# Editing a minibinder against a bacterial histidine phosphatase family protein

Target, a bacterial histidine phosphatase family protein: MTTFYFVRHGHMDTSMAGKKFYKDFSYNMMTLSEKGIGQIKETAKDVRLANAELIIASPFGRTLHSAAILSKELNIDMKVETDLHEWLADAVSYDFLPDDIAEKSYKALSENEGRHPIGETCLWESAEQMKKRVMKVLDKYKDFDSVIVVCHGTLMQYVLGIPHPENGQIEVLTY

Starting minibinder: SEKFKELIKKKRELDKIIDVLDEKIKKEEEEDEKKGEKESKELKELKAEKRKVLPVLYKVEFLLSVQ

Computed backbone of the complex, before any changes:
């Protein structure tokens, strides 16, 4: 049995949105705000994390920055796991969708509680699909007793069956 | 894109609203503790307002992340 501590990344700094190289790079390259840095430093003080052996993190700027803070504060190594990425609006072609279609997909996710309607072909990633890729990642770390998982709100909501978490929130999964 | 700029502006507005609500919630929690109360009507109303705002913020953040 391994205890996984899921942590949602801290608040993001959007001050450079649409400027310089951020015109050509997505929101997902942006890092934490000063508020977000403070949030994760507070998370690092939670006694549940005191004996964590390893951090695994989603590859996005916000999650990597959060993981780096935890790594420094707790003095433990971290690894990056691409399959810890956030929910996909297109899990068939992995394309970015037009905003109106992505919004409809997010609404469908919520209204169907993460399940694809029976008999329908859906582009958006289901809760079952998210669970499969996340659990496959976790299986790699079952030789540890305690692991921190730095990731995303929609992922945590549907993989852990919780309300969407706040920035820096810790949720526990024993698996 | 123009939609991306709209979403960023909306996120900033919602973040400010949440910051104000969190400050008020902290103050009310401190006042309730002084009075020996569990959760006053004012604190419940503030938390309910935050619960209304958060889903809107999370949708905006989601749409930004899939751009």
């Amino acid at each position: 049995m391994t205890t996984f501590y899921f942590v949602r990344h801290g608040h993001m700094d959007t001050s450079m949105a649409g400027k310089k190289f951020y015109k050509d790079f997505s929101y997902n390259m942006m890092t934490l705000s000063e508020k977000g840095i403070g949030q994760i430093k507070e998370t690092a003080k939670d006694v549940r994390l005191a004996n964590a052996e390893l951090i695994i993190a989603s590859p996005f700027g916000r999650t990597l920055h959060s993981a780096a803070i935890l790594s420094k504060e707790l003095n433990i190594d971290m690894k990056v796991e691409t399959d810890l990425h956030e929910w996909l609006a297109d899990a068939v072609s992995y394309d970015f969708l037009p905003d109106d279609i992505a919004e409809k997909s997010y609404k469908a996710l919520s209204e169907n509680e993460g399940r694809h309607p029976i008999g329908e072909t859906c582009l958006w990633e289901s809760a079952e699909q998210m669970k499969k890729r996340v659990m496959k990642v976790l299986d790699k770390y079952k030789d540890f007793d305690s692991v921190i998982v730095v990731c995303h709100g929609t992922l945590m909501q549907y993989v852990l069956g919780i309300p969407h978490p706040e920035n820096g929130q810790i949720e526990v999964l024993t698996y | 894109s123009e939609k991306f700029k709209e979403l960023i502006k909306k996120k900033r507005e919602l973040d400010k609203i949440i910051d104000v609500l969190d400050e008020k919630i902290k103050k009310e929690e401190e006042e309730d503790e002084k009075k020996g109360e569990k959760e006053s009507k004012e604190l419940k109303e503030l938390k309910a307002e935050k619960r209304k705002v958060l889903p809107v913020l999370y949708k905006v953040e989601f749409l930004l992340s899939v751009q």

All structures and binding outcomes here were computed, not measured.

## Helix 2 and the tail

Step 1 was K59V+Q67L. Binder K59, in helix 2, lay against target E103 and Y106 and formed a salt bridge with E103, while the terminal Q67 hydrogen-bonded to target D99. After these edits, the binder was predicted to hold on more loosely than the starting design. No reliable pose emerged, and either lost polar contact could have contributed.

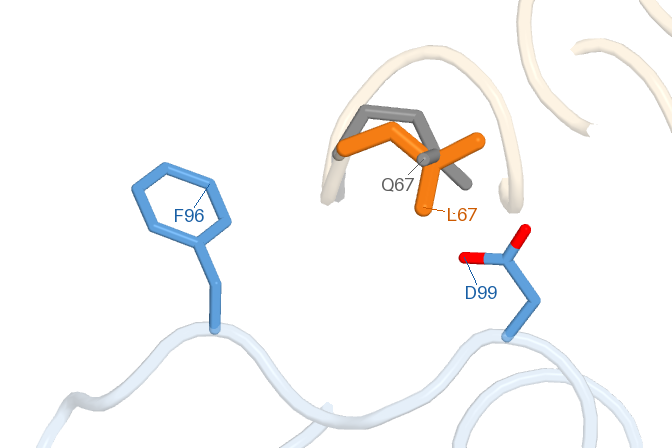
Q67L near target F96 and D99, with the old side chain in gray, the new one in orange and target residues in blue. The close-ups each come from a single predicted structure, whose polar contacts are dashed; the text follows the consensus of the predictions, so the two can differ.

Step 2, K50Y+L63G, replaced a salt bridge partner of target E166 and a leucine resting on target A102 and E103. The variant's modelled bond with the target was far weaker, and its placement was uncertain. Tyrosine lacks lysine's charge, and glycine both removes a packing surface and tends to destabilize helices, so both were suspects.

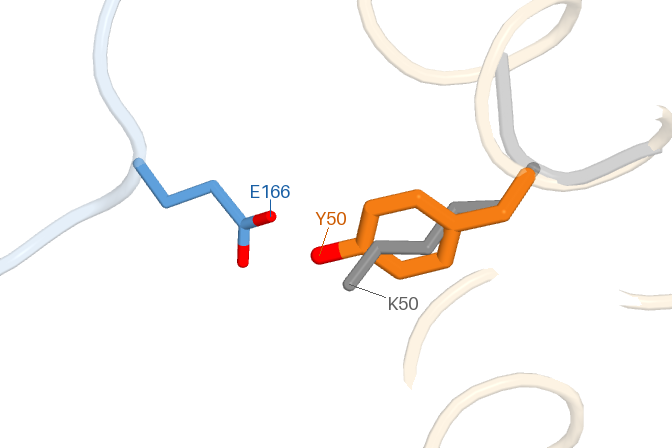
K50Y near target E166, with the variant overlaid on the earlier design's pose.

Step 3, Y58R+K59M, changed the ring touching target H164 and the lysine paired with target E103. This variant was predicted to bind much worse and had no dependable pose. Losing the aromatic contact, the charge pair or both may have been responsible.

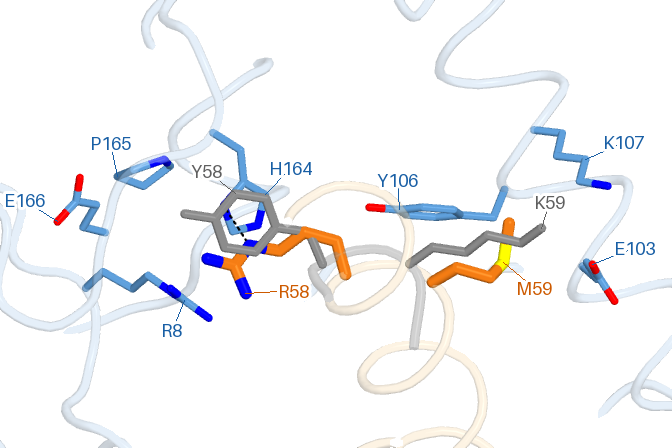
Y58R+K59M among target R8, E103, Y106, H164 and P165.

Step 4 made Q67E alone, at the glutamine hydrogen-bonded to target D99. With it, the binder was expected to bind far less avidly. The model could not place it with confidence, but a negative charge beside an aspartate would plausibly be repelled.

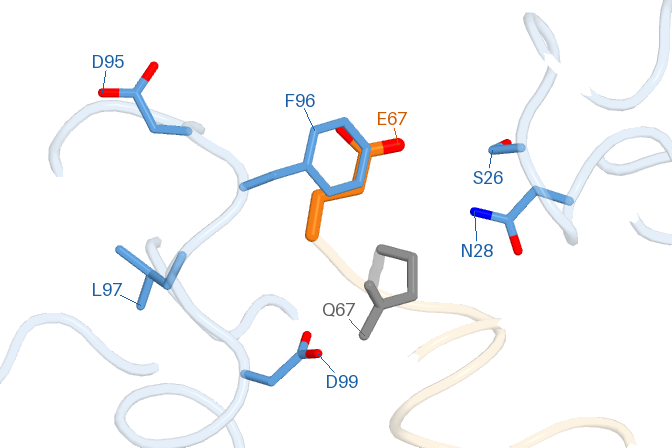
Q67E near target F96 and D99, with the variant overlaid on the earlier design's pose.

## Both helices across the target's face

Step 5 was R12Y+L63F. In binder helix 1, R12 hydrogen-bonded to target T14, including its backbone, while L63 sat on target A102 and E103. The predicted hold was looser than that of the best design so far, still the original. The pose was unresolved. Tyrosine may have failed to replace arginine's hydrogen bonds, or phenylalanine may have been too bulky.

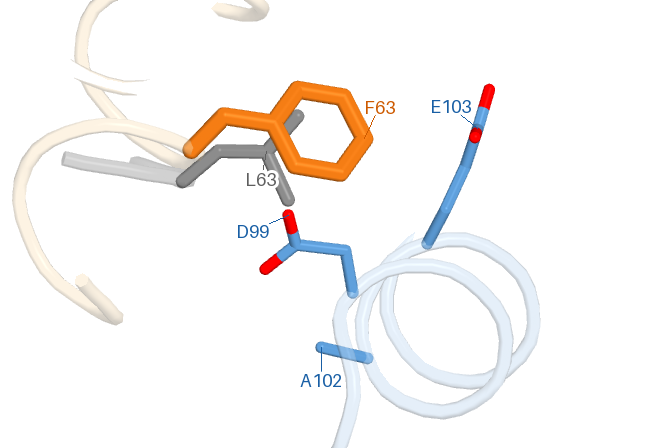
L63F beside target D99, A102 and E103.

Step 6 was Y58Q+S65N. Binder Y58 touched target H164, and S65 lay against target Y27 with a backbone hydrogen bond to N28. The computed bond with the target was weaker. Q58 still touched H164, N65 traded the serine's contacts for a hydrogen bond to target R62 and contact with E86, and binder F62 reached target L109. These gains apparently did not make up for the lost ring or the lost serine contacts.

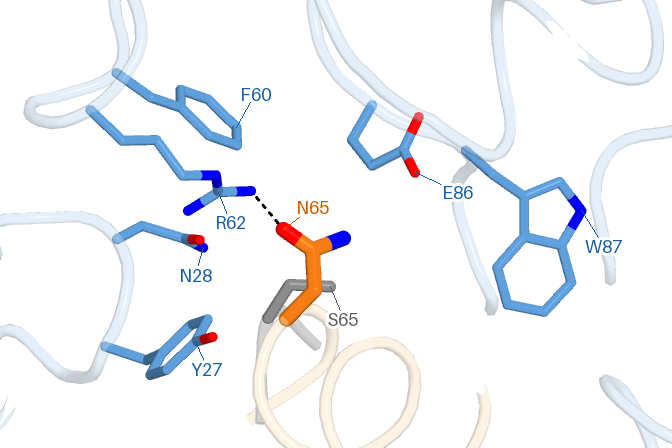
S65N among target Y27, N28, R62 and E86.

Step 7, R12E+K59P, altered the binder's links to target T14 and to E103 and Y106. Predicted binding was worse, with no trustworthy pose. Glutamate cannot donate arginine's hydrogen bonds, and proline could have distorted helix 2.

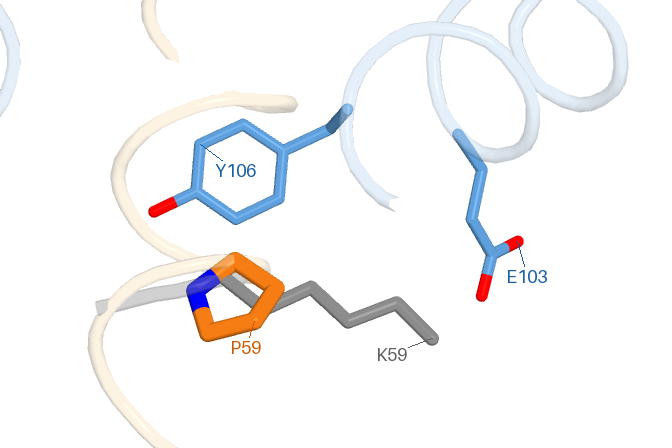
K59P beside target E103 and Y106.

Step 8 was D15E+E61R. Binder D15 touched and hydrogen-bonded to target H11, and E61 formed a salt bridge with target R8. The variant was expected to bind far less avidly and found no convincing position. Putting an arginine opposite R8 was the likelier problem, although the longer acid at 15 was not tested separately.

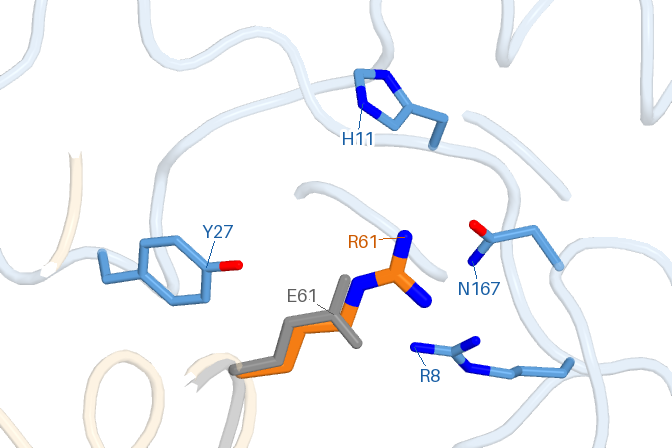
E61R near target R8 and H11, with the variant overlaid on the earlier design's pose.

Step 9, K11A+K50A, shortened one lysine lying along target T14 and Y27 and another paired with target E166. The modelled grip was far looser and the pose unsettled. Alanine probably could not reach either site. No edit had been kept up to this point.

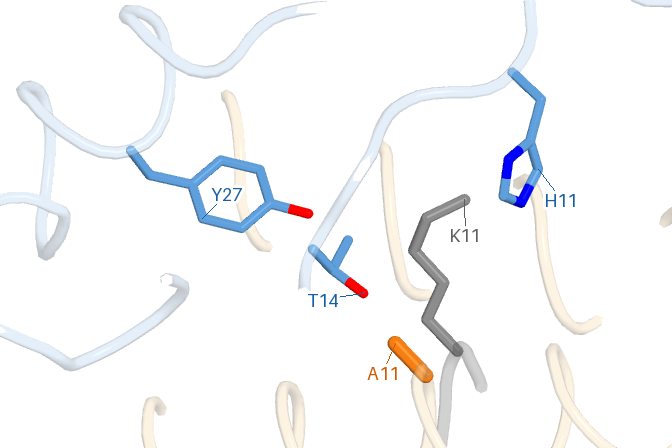
K11A near target H11, T14 and Y27.

## The end of helix 2 near target W87 and Y27

Step 10 was V66Q+Q67M. Binder V66 only grazed target W87, F96 and A102, and Q67 had its hydrogen bond to target D99. The predicted bond was stronger, making this the best design so far. Q66 rested against F96, M67 only brushed target S26, F96 and D99, and binder F62 gained contact with target A89 and A102. The helix end may have seated better, though neither edit could be credited alone. Evidently the D99 hydrogen bond was dispensable in this combination.

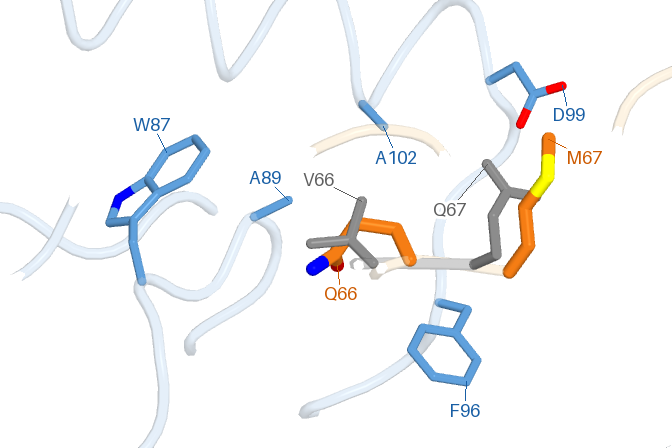
V66Q+Q67M among target W87, A89, F96, D99 and A102.

Step 11, F62E, replaced a ring nestled among target W87, A89, A102 and Y106. This variant was predicted to bind better and was carried forward. E62 still touched W87 and Y106 and added a hydrogen bond to target T154, despite pressing against the like-charged target E86. Binder S65 gained hydrogen bonds to target N28 and R62, and Q66 left F96 and gained one to the W87 backbone. This polar network probably outweighed the repulsion, in a site that had looked suited to an aromatic ring.

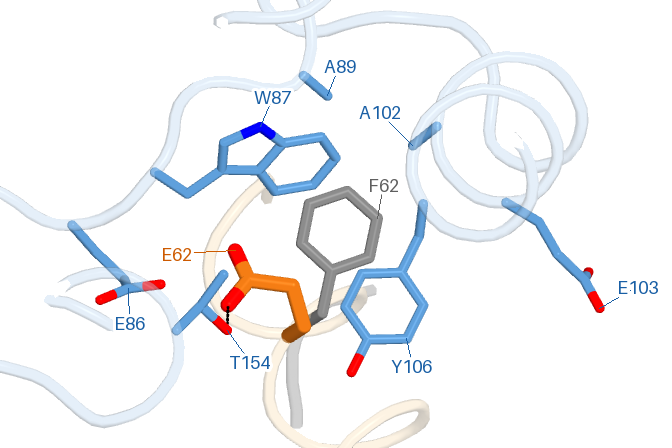
F62E among target E86, W87, Y106 and T154.

Step 12 was L64F+Q66V. Binder L64 leaned on target Y27, while Q66 hydrogen-bonded to the backbone of target W87 and A89 and touched A89 and A102. The variant was expected to bind far less avidly than the best design so far. F64 still met Y27 and V66 touched W87 and A89, but valine's side chain cannot form hydrogen bonds. Binder I8 and K11 lost Y27, and L63 lost A102. New contacts from binder S1, K3 and F4 to target D99, E103 and G18, respectively, suggested that the binder had shifted, perhaps pushed by the larger ring.

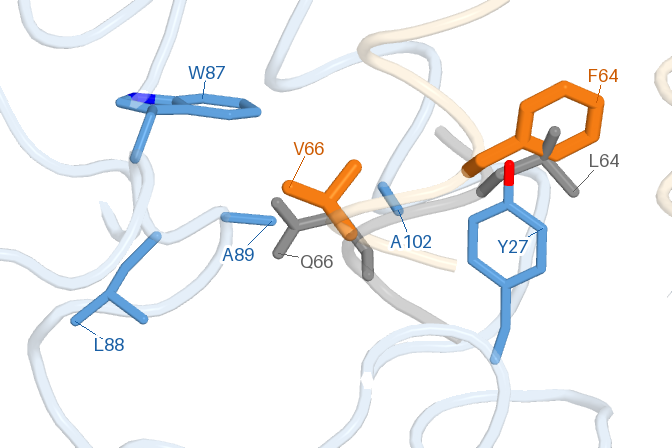
L64F+Q66V near target Y27, W87, A89 and A102.

Step 13 made L64R alone, again at the leucine on target Y27. The computed hold was far looser, and no credible pose was found. A long, charged side chain probably suited this aromatic surface much less than a compact hydrophobic one.

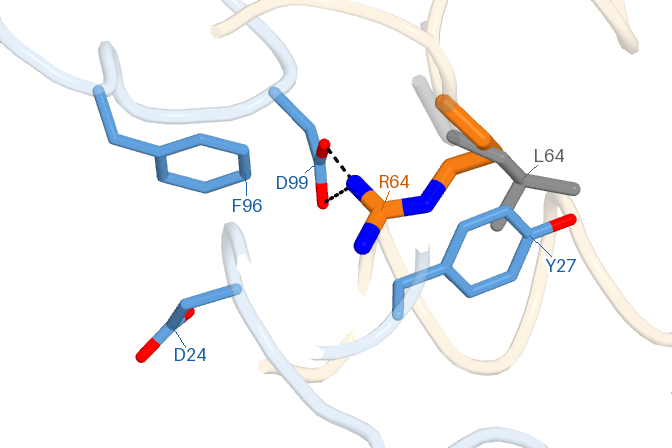
L64R near target D24, Y27, F96 and D99.

## The target's loops and the E103 helix

Step 14 was K5M+S65T. Binder K5, in helix 1, had no consistent contact, while S65 hydrogen-bonded to target N28 and R62. The modelled bond was stronger, and both edits were kept. M5 settled against target A17 and G18. T65 retained the backbone bond to N28 and the bond to R62, gave up the other N28 bond and touched target E86. Binder F4 gained target Y27, while Q66 lost A102. Extra nonpolar contact from either edit could have explained the gain.

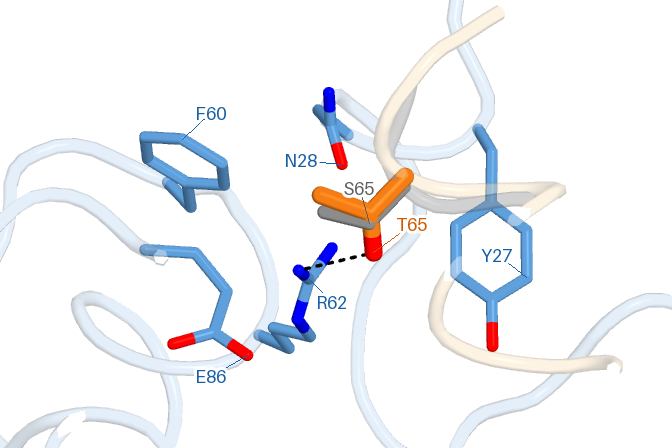
S65T among target Y27, N28, R62 and E86.

Step 15 was Y58W+L64I. By now binder Y58 both touched target H164 and hydrogen-bonded to the P165 backbone, and L64 still lay on target Y27. Predicted binding was worse than in the best design so far. W58 and I64 kept the packing partners, but the P165 bond disappeared. Its loss, or isoleucine's different shape, may have cost more than was gained when binder D22 ceased to crowd the like-charged target E166.

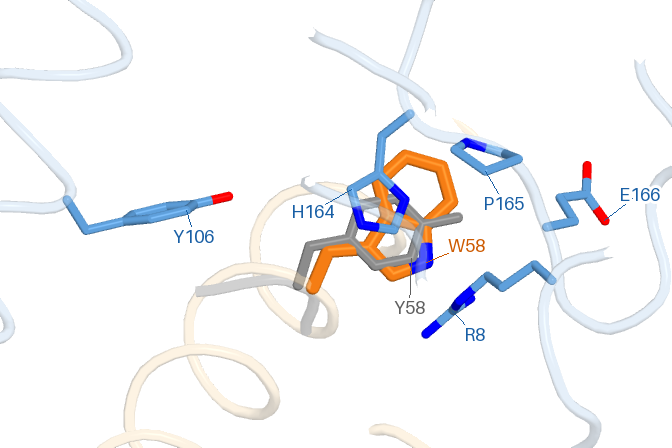
Y58W beside target Y106, H164, P165 and E166.

Step 16, K59Y, replaced the lysine that lay on target E103 and Y106 and formed a salt bridge with E103. The binder was expected to bind about as before, so the edit was not kept. Y59 hydrogen-bonded to E103 and touched E103, Y106 and target K107, and binder D22 again cleared target E166. These changes seemingly offset the missing salt bridge, so a positive charge at 59 was not essential.

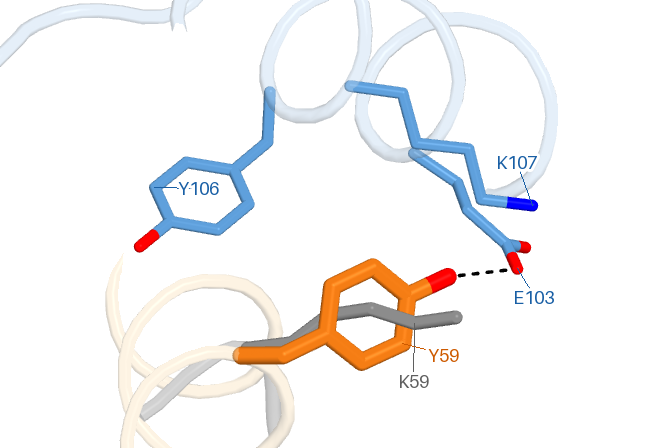
K59Y beside target E103, Y106 and K107.

## What this target wants from a binder

The best design overall came from step 14 and carried K5M+F62E+S65T+V66Q+Q67M. It had a confidently modelled interface and was predicted to bind far better than the start.

Final sequence: SEKFMELIKKKRELDKIIDVLDEKIKKEEEEDEKKGEKESKELKELKAEKRKVLPVLYKVEELLTQM

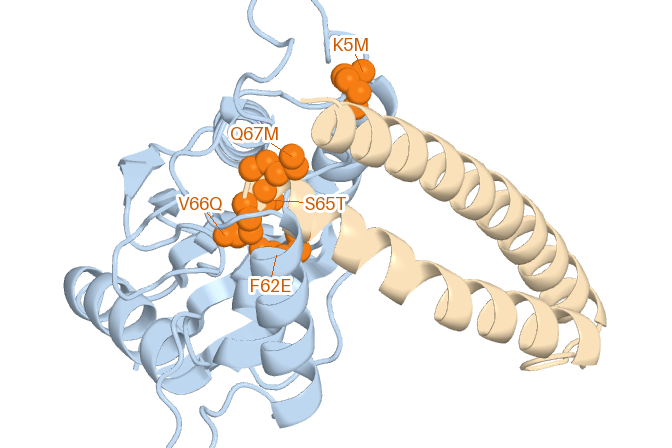
The whole final complex, with the target in pale blue, the binder in pale orange and side chains that differ from the start as orange spheres.

The predictions favored hydrogen-bonding side chains near the end of binder helix 2: glutamate at 62 for target T154, threonine or serine at 65 for target N28 and R62, and glutamine at 66 for the backbone of target W87 and A89. Around these they favored nonpolar contact, with binder F4, I8 and L64 on target Y27, M5 on A17 and G18, and L63 on A102 and E103. Position 59 accepted lysine or tyrosine, each offering both packing and a polar link to target E103.

The favored design also kept binder K11 along target T14 and Y27, R12 on T14, D15 on H11, Y58 on H164 and P165, and salt bridges from binder D19, K50 and E61 to target K35, E166 and R8, respectively. Support for these was weaker, since they were edited only in pairs or, for D19, not at all.

The clearest things to avoid, by prediction, were glutamate at binder position 67 beside target D99 and arginine at 64 against target Y27. Paired edits also cast doubt on arginine at 61, glycine or proline within helix 2, and reshaping L64.